Engineer: The surface this nanobody covers is a patch of strands and loops on a PRC-barrel domain containing protein from Pseudomonadota.

The target sequence is: MSQEIDHREIWDTAIASDLVGKILLVGASYFSADGTFIEQEQFYGRVLSASTDEGIVLELEGSRLGEEFTLPPDTRSIYRAAAGEYKLRSTGEVVVDPDFTATYNVQKHAG

The starting nanobody is: QVQLVESGGGLVQAGGSLRLSCAASGFTSGILQMGWYRQAPGKQRELVAAIWFNGFIKYADFVEGRFTISRGNAKNTVYLQMNSLSVEDTAVYYCATIAIDEGGKAERYWGQGTQVTVSS

Predicted starting complex, target first:
């Protein structure tokens, strides 16, 4: 039996073009400077734009309505979401049928 | 108040090297990206290199492996090592960041710029 290798493009233009106007659910995992896991935060919003030069710009919704966030121009962690309800552990919110999901790591630095 | 201070620009002969530095100061807990842009006379400002909050690095195609972006160990400092410079690299180089302001909006902040001039 052969094992298929999944070679995702850093910037998948089909995913990137399809993201605009869609709801993206993001999980951000926070780590201390020494690499120790601190917490995970979930948030979601509508993608305003997606480009290799500017990244992926989100207008946040729900508990973070009115806020924005910009993600790196890297689509490898972005997947089309299965239909259903997604409960956000960090806020208790329920997001119904988001279009995509993504995960990112955030390293905190000592000030 | 946030400030971005560039240094390291100057005049260099083609084939030479320069190292640009940028120090961010002030309170900015939400920095999402730090990077370098450049603008030559009569041209639009363009991305050179950026490093993101998760360590992702993006270089413009024209860099072709000649430049390296890096971050300082403890502070919001970013560097651009520029090697194998050519006349086409002549421009004002700007340090820039994307950071979250007090209203939760993602805003881009710019330094004053540092001139890089490459002579043949």
């Amino acid at each position: 039996m052969s094992q298929e290798i999944d070679h995702r493009e850093i910037w998948d233009t089909a995913i990137a073009s399809d993201l605009v106007g869609k709801i993206l659910l993001v999980g951000a995992s926070y780590f201390s400077a020494d690499g120790t896991f601190i917490e995970q935060e979930q948030f979601y919003g509508r993608v305003l734009s997606a480009s290799t030069d500017e990244g992926i710009v989100l207008e946040l919704e729900g508990s973070r309505l009115g806020e924005e966030f910009t993600l790196p121009p890297d689509t490898r962690s972005i997947y089309r979401a299965a239909a259903g309800e997604y409960k956000l552990r960090s806020t208790g919110e329920v997001v119904v049928d988001p279009d995509f999901t993504a995960t990112y790591n955030v390293q905190k630095h000592a000030g | 108040q946030v400030q971005l201070v560039e240094s390291g620009g100057g005049l260099v002969q083609a084939g030479g090297s320069l190292r640009l530095s940028c120090a961010a100061s002030g309170f900015t807990s939400g920095i999402l990206q730090m990077g370098w842009y450049r603008q030559a006379p009569g041209k639009q400002r363009e991305l050179v290199a950026a490093i993101w909050f998760n360590g992702f690095i993006k270089y413009a195609d024209f860099v072709e492996g000649r430049f390296t972006i890096s971050r300082g160990n403890a502070k919001n400092t970013v560097y651009l090592q520029m090697n194998s410079l050519s006349v086409e690299d002549t421009a004002v180089y700007y340090c820039a960041t994307i950071a979250i302001d007090e209203g939760g909006k993602a805003e881009r902040y710019w330094g004053q710029g540092t001139q890089v001039t490459v002579s043949s």

Analyst: The patch mixes hydrophobic and acidic residues. Numbering each chain sequentially, binder Trp52, Phe53 and Phe56 in CDR2 surround target Pro72, while CDR3 hydrogen-bonds to target Glu68. Every structure, gain and loss discussed here is a computational estimate rather than a measurement.

Engineer: With the starting design as our reference, how's binding affected by arginine in place of Gly104?

Analyst: Negatively, by prediction. This CDR3 position keeps its backbone hydrogen bond with target Glu68, but neighboring binder Lys105 loses its bond to the backbone of target Gly66. Glycine may permit a loop shape that arginine disturbs.

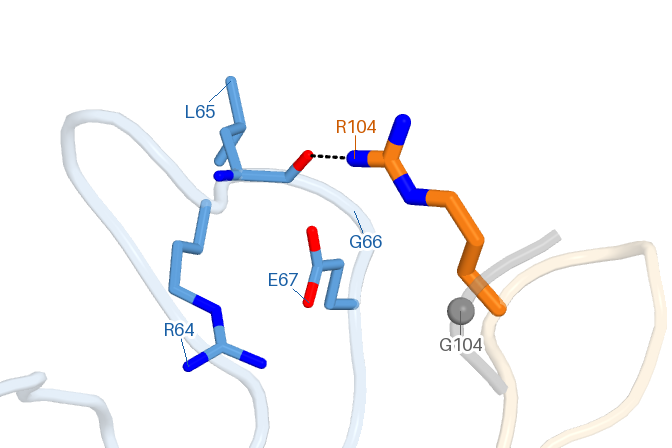
Arginine (orange) in place of Gly104 (gray), with target Arg64, Leu65, Gly66 and Glu67 in blue. Each close-up shows one of several predicted models, with close polar atoms joined by dashes; the description keeps to bonds found in a majority of the models.

Engineer: Does the variant with serine in place of Gly55, leucine in place of Ile100 and threonine in place of Asp101 outperform the reference?

Analyst: Yes, its predicted binding is far better, and it becomes the reference. In CDR3, Ile100 only grazes target Glu68, whereas Leu100 rests against target Phe69, a good hydrophobic match. Binder positions 55 and 101 make no lasting contact before or after. Leucine is a plausible contributor, but the substitutions come together, so none can take the credit.

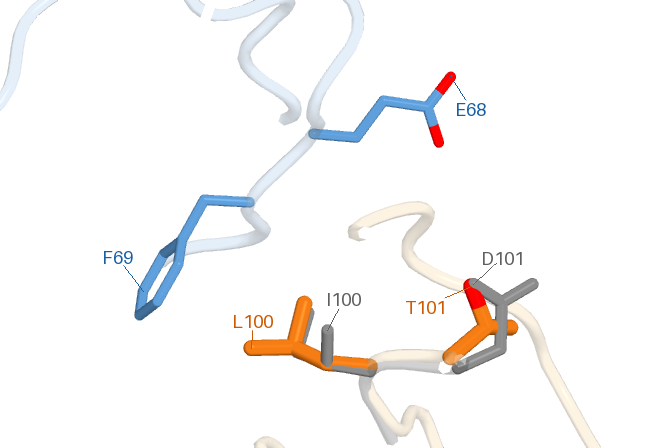
Leucine in place of Ile100 and threonine in place of Asp101, with target Glu68 and Phe69.

Engineer: Does leucine in place of Ala106 do anything to binding at all?

Analyst: Yes, it's predicted to weaken it greatly. Ala106 in CDR3 lies against target Glu68 and bonds to it through its own backbone. The variant can't be placed reliably, so crowding by the larger leucine is only an inference.

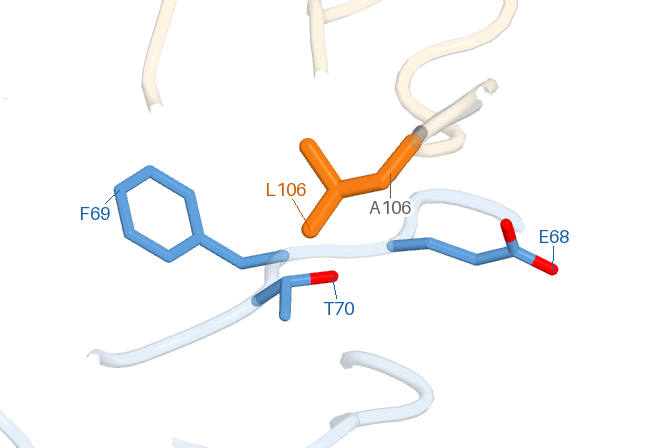
Leucine in place of Ala106, overlaid on the reference pose beside target Glu68, Phe69 and Thr70.

Engineer: How's binding affected by asparagine in place of Lys58?

Analyst: Positively, in the predictions, making this the new reference. Lysine at this CDR2 position hardly meets target Thr52. Asparagine hydrogen-bonds to that residue's backbone and sits against target Pro73, while binder framework Tyr37 gains a bond to the backbone of target Asp53. The shorter amide side chain probably allows a closer fit.

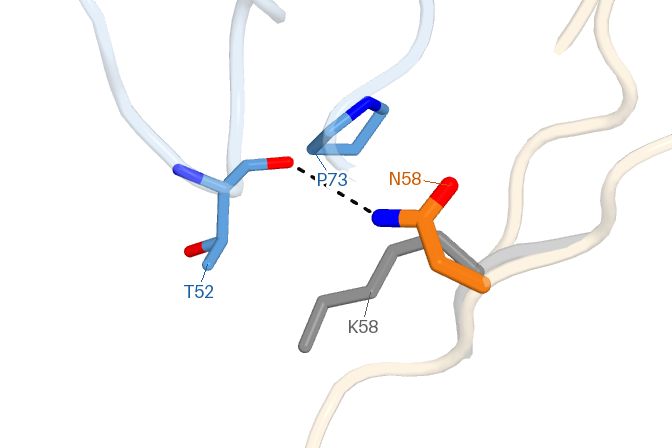
Asparagine in place of Lys58, with target Thr52 and Pro73.

Engineer: Does the variant with isoleucine in place of Phe56 outperform that reference?

Analyst: No, it's expected to underperform badly. Phe56 spans target Ile10, Pro72, Pro73 and Asp74, and isoleucine misses the last. Binder Tyr37 and Ala106 also lose their hydrogen bonds, although binder Phe53 and Asn54 gain contacts. A branched side chain apparently can't stand in for the broad ring.

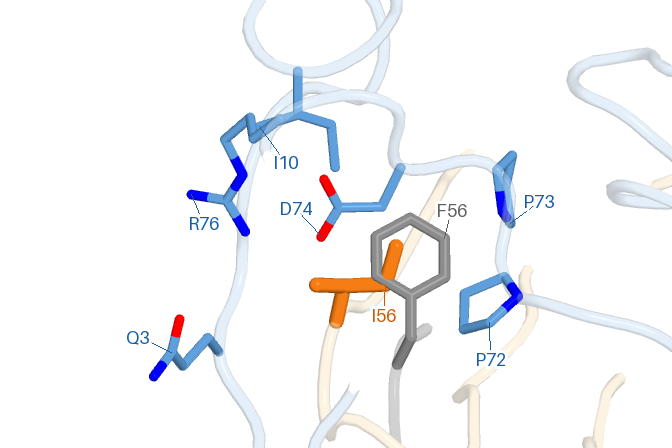
Isoleucine in place of Phe56, with target Ile10, Pro72, Pro73 and Asp74.

Engineer: Does leucine in place of Phe53 do anything to binding?

Analyst: Yes, it weakens predicted binding. Phe53 nestles among target Phe69, Leu71, Pro72 and Val106, of which leucine keeps only Val106. Binder Leu100 also comes off target Phe69. This hydrophobic patch seems to need the ring's reach.

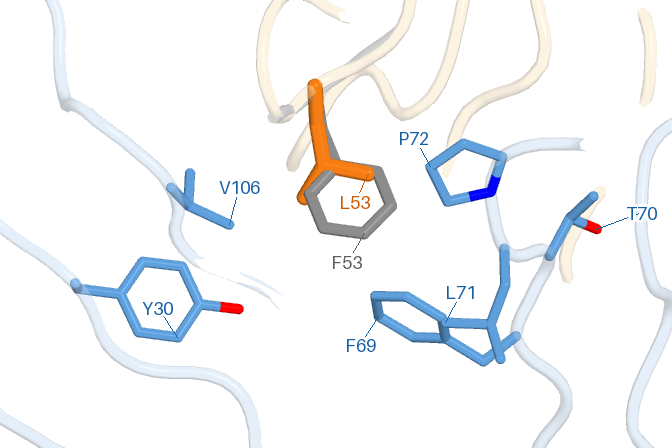
Leucine in place of Phe53, with target Phe69, Leu71, Pro72 and Val106.

Engineer: How's binding affected by aspartate in place of Phe56?

Analyst: Negatively, as modelled. Of the ring's packing partners, only target Pro72 remains, and the new negative charge sits near target Asp74. Losing the ring plausibly hurts both this and the isoleucine variant, though the contacts don't explain why aspartate costs less.

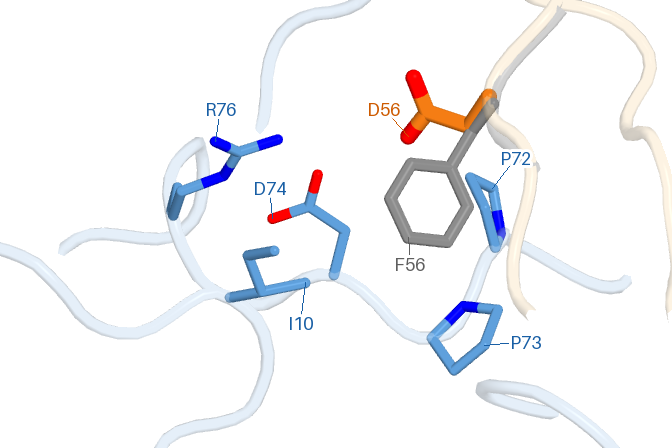
Aspartate in place of Phe56, with target Ile10, Pro72, Pro73, Asp74 and Arg76.

Engineer: Take methionine in place of Phe53, leucine in place of Phe56 and serine in place of Gly104. Does that outperform the reference?

Analyst: No, it's predicted to fall far short. The binder shifts, with Met53 trading target Phe69 for Tyr104 and Leu56 missing target Pro72. Binder Ser104 makes a backbone bond to target Arg64 instead of Glu68. Binder Phe27 picks up the target's C-terminal tail, but other contacts go, and the blame can't be divided.

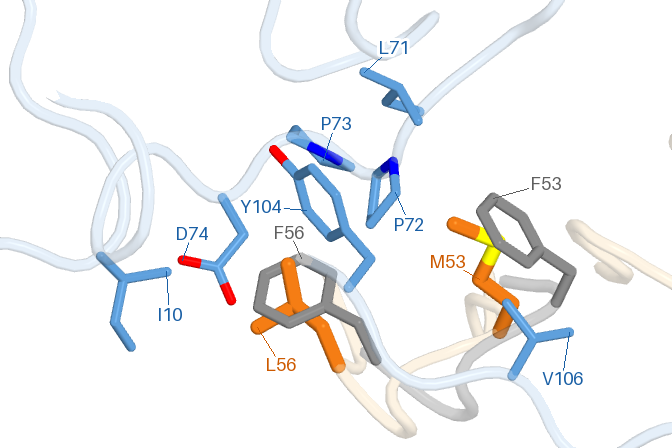
Methionine in place of Phe53 and leucine in place of Phe56, with target Ile10, Pro72, Tyr104 and Val106.

Engineer: Do aspartate in place of Trp52, isoleucine in place of Asn58 and leucine in place of Ile98 together change binding at all?

Analyst: Yes, computed binding drops sharply, with no dependable placement. In the reference, Trp52 covers target Glu54, Gly55 and Thr70 through Pro73, Asn58 bonds to target Thr52, and Ile98 in CDR3 touches target Thr70. Swapping a large ring for an acid near target Glu54 looks costly, but that substitution isn't isolated.

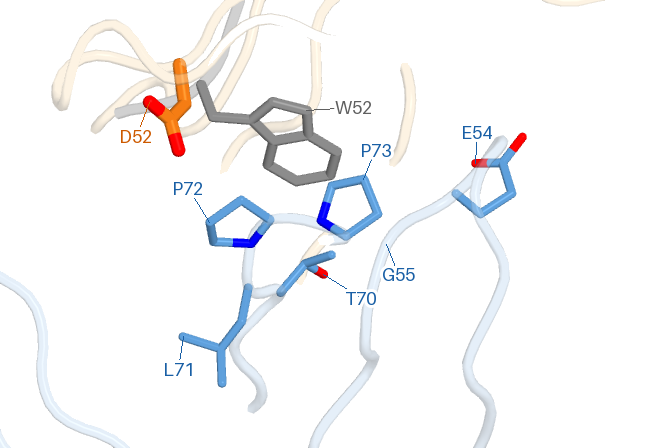
Aspartate in place of Trp52, overlaid on the reference pose with target Glu54, Gly55 and Thr70 through Pro73.

Engineer: How's binding affected by glycine in place of Asn54?

Analyst: Negatively, according to the prediction. Asn54 only brushes target Pro72, Tyr104, Asn105 and Val106, and glycine brushes the last two. Such faint contacts explain little. Glycine might loosen CDR2 between its aromatic residues.

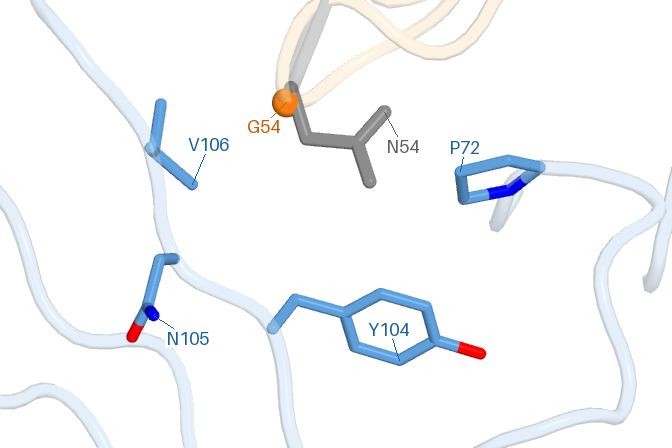
Glycine in place of Asn54, with target Pro72, Tyr104, Asn105 and Val106.

Engineer: Does the variant with phenylalanine in place of Lys105 outperform the reference?

Analyst: No, it's modelled to underperform. Both side chains lie along target Glu68, but the ring can't donate lysine's hydrogen bond to the backbone of target Gly66, which probably accounts for the loss.

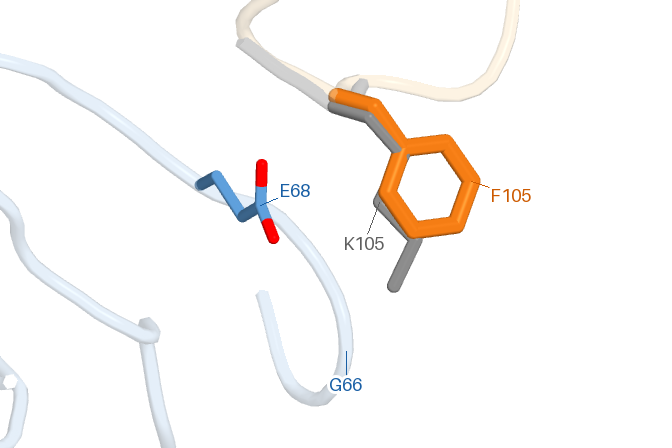
Phenylalanine in place of Lys105, with target Gly66 and Glu68.

Engineer: Do isoleucine in place of Leu32, leucine in place of Phe53 and valine in place of Phe56 do anything to binding?

Analyst: Yes, they're expected to weaken it severely, and no trustworthy arrangement emerges. In the reference, Leu32 in CDR1 leans on target Phe69 and Thr70, while both rings flank target Pro72. Leu53 is unfavorable alone, and removing the second ring may compound that. The part Ile32 plays is unknown.

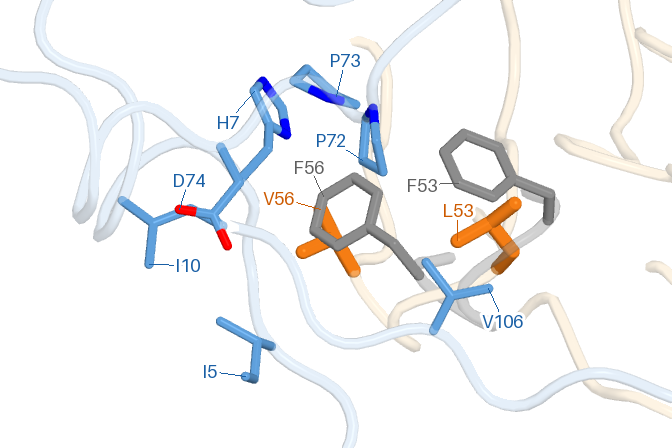
Valine in place of Phe56 and leucine in place of Phe53, with target Ile10, Pro72, Pro73 and Val106.

Engineer: How's binding affected by phenylalanine in place of Leu32, arginine in place of Asn54 and lysine in place of Gly103?

Analyst: Very negatively, by prediction. All three add bulk: where Leu32 already meets target Phe69 and Thr70, where Asn54 skims the surface, and where Gly103 in CDR3 just reaches target Gly66 and Glu67. Crowding is possible, but the variant's position is too uncertain to tell.

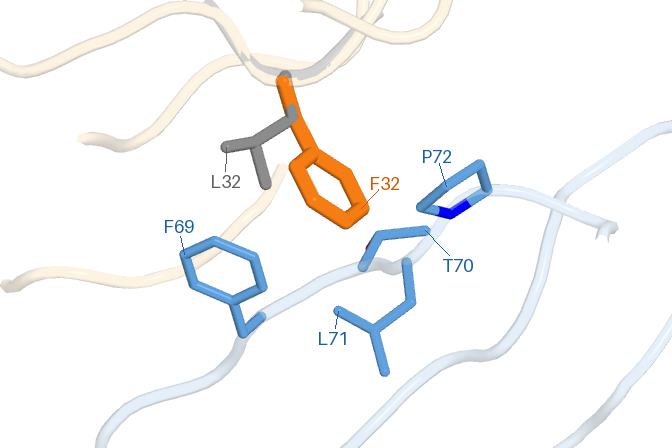
Phenylalanine in place of Leu32, overlaid on the reference pose with target Phe69 through Pro72.

Engineer: Does a variant with threonine in place of Asn58, leucine in place of Gly103 and glutamine in place of Gly104 outperform the reference?

Analyst: No, its computed binding is weaker. Thr58 loses the bond to target Thr52 and scarcely reaches target Pro73. Leu103, like glycine, makes little contact, while Gln104 keeps the backbone bond with target Glu68 and adds packing against target Glu67. The lost bond is a plausible cause, though not an isolated one.

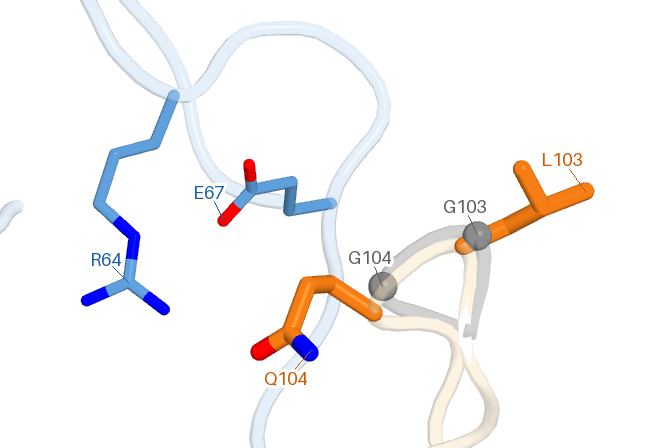
Glutamine in place of Gly104 and leucine in place of Gly103, with target Arg64 and Glu67.

Engineer: Do methionine in place of Leu32, isoleucine in place of Asn58 and arginine in place of Lys105 make any difference?

Analyst: Yes, predicted binding is much weaker. Met32 retains leucine's partners, and Arg105 exchanges the bond to target Gly66 for salt bridges with target Glu59 and Glu68. Ile58 lacks the bond to target Thr52, and binder Tyr37 and Leu47 both let go of target Asp53. The new charge pairs apparently don't make up for the combined losses.

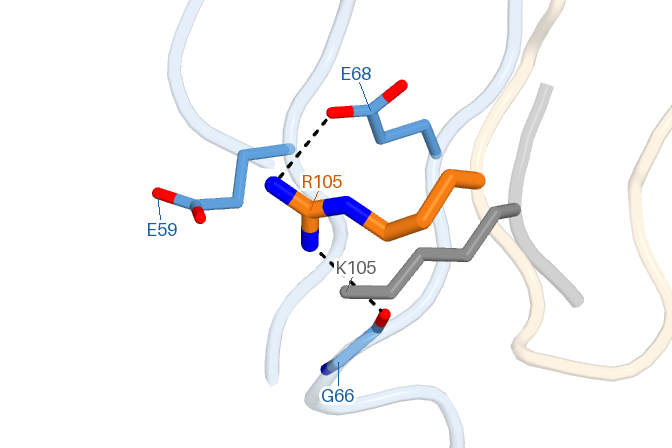
Arginine in place of Lys105, with target Glu59, Gly66 and Glu68.

Engineer: How's binding affected by glycine in place of Asn58?

Analyst: Very negatively, as modelled. Glycine gives up target Thr52 and Pro73 for a glancing contact with target Gln3. The binder shifts, its Tyr37 loses the bond to target Asp53, and its Phe56 leaves target Pro72 and Asp74. That suggests Asn58 helps seat the surrounding interface.

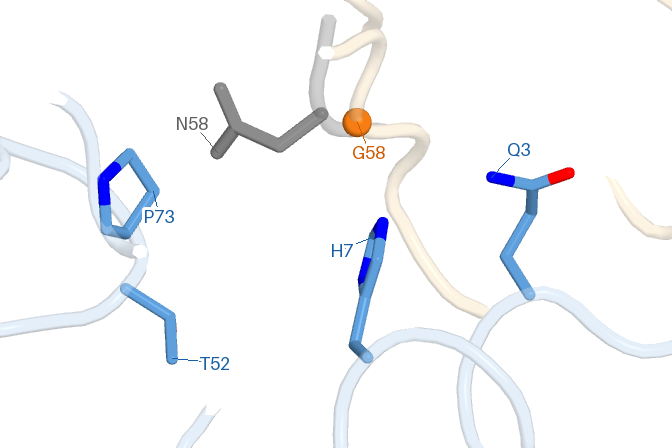
Glycine in place of Asn58, with target Gln3, His7, Thr52 and Pro73.

Engineer: Which design is best overall?

Analyst: The one with serine in place of Gly55, asparagine in place of Lys58, leucine in place of Ile100 and threonine in place of Asp101. It's predicted to bind far better than the start, with a confidently modelled interface.

Its sequence is: QVQLVESGGGLVQAGGSLRLSCAASGFTSGILQMGWYRQAPGKQRELVAAIWFNSFINYADFVEGRFTISRGNAKNTVYLQMNSLSVEDTAVYYCATIALTEGGKAERYWGQGTQVTVSS

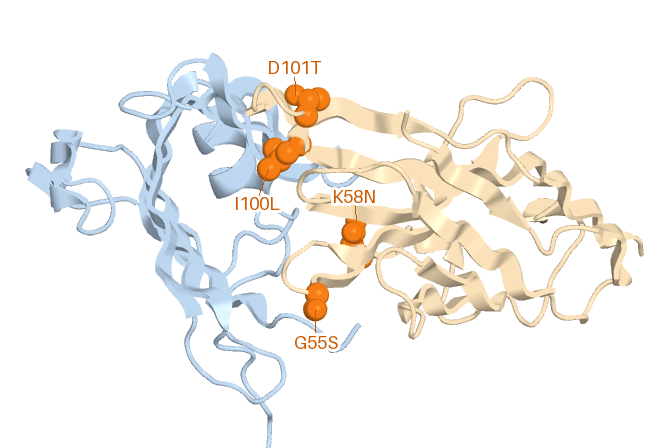
The whole final complex, target pale blue and binder pale orange, with side chains that differ from the start as orange spheres.

Engineer: So what does this target want from a binder?

Analyst: The predictions favor large aromatics at binder positions 52, 53 and 56, gathered around target Pro72, with the most direct evidence for the two phenylalanines. Beside them, the binder's aliphatic Leu32, Ile98 and Leu100 cover target Phe69 and Thr70, and Leu100 is best kept with Ser55 and Thr101.

Around that core, they favor hydrogen bonds to the target's backbone, from the binder's Asn58 amide, Tyr37 hydroxyl, Lys105 amine and Gly104 backbone. The binder's small Ala106 suits the spot against target Glu68, and its Arg108 pairs with target Glu54. On the binder, they argue against replacing the CDR2 rings with smaller or acidic side chains, adding bulk at 104 or 106, putting glycine at 54 or 58, and giving up the hydrogen bonds at 58 and 105.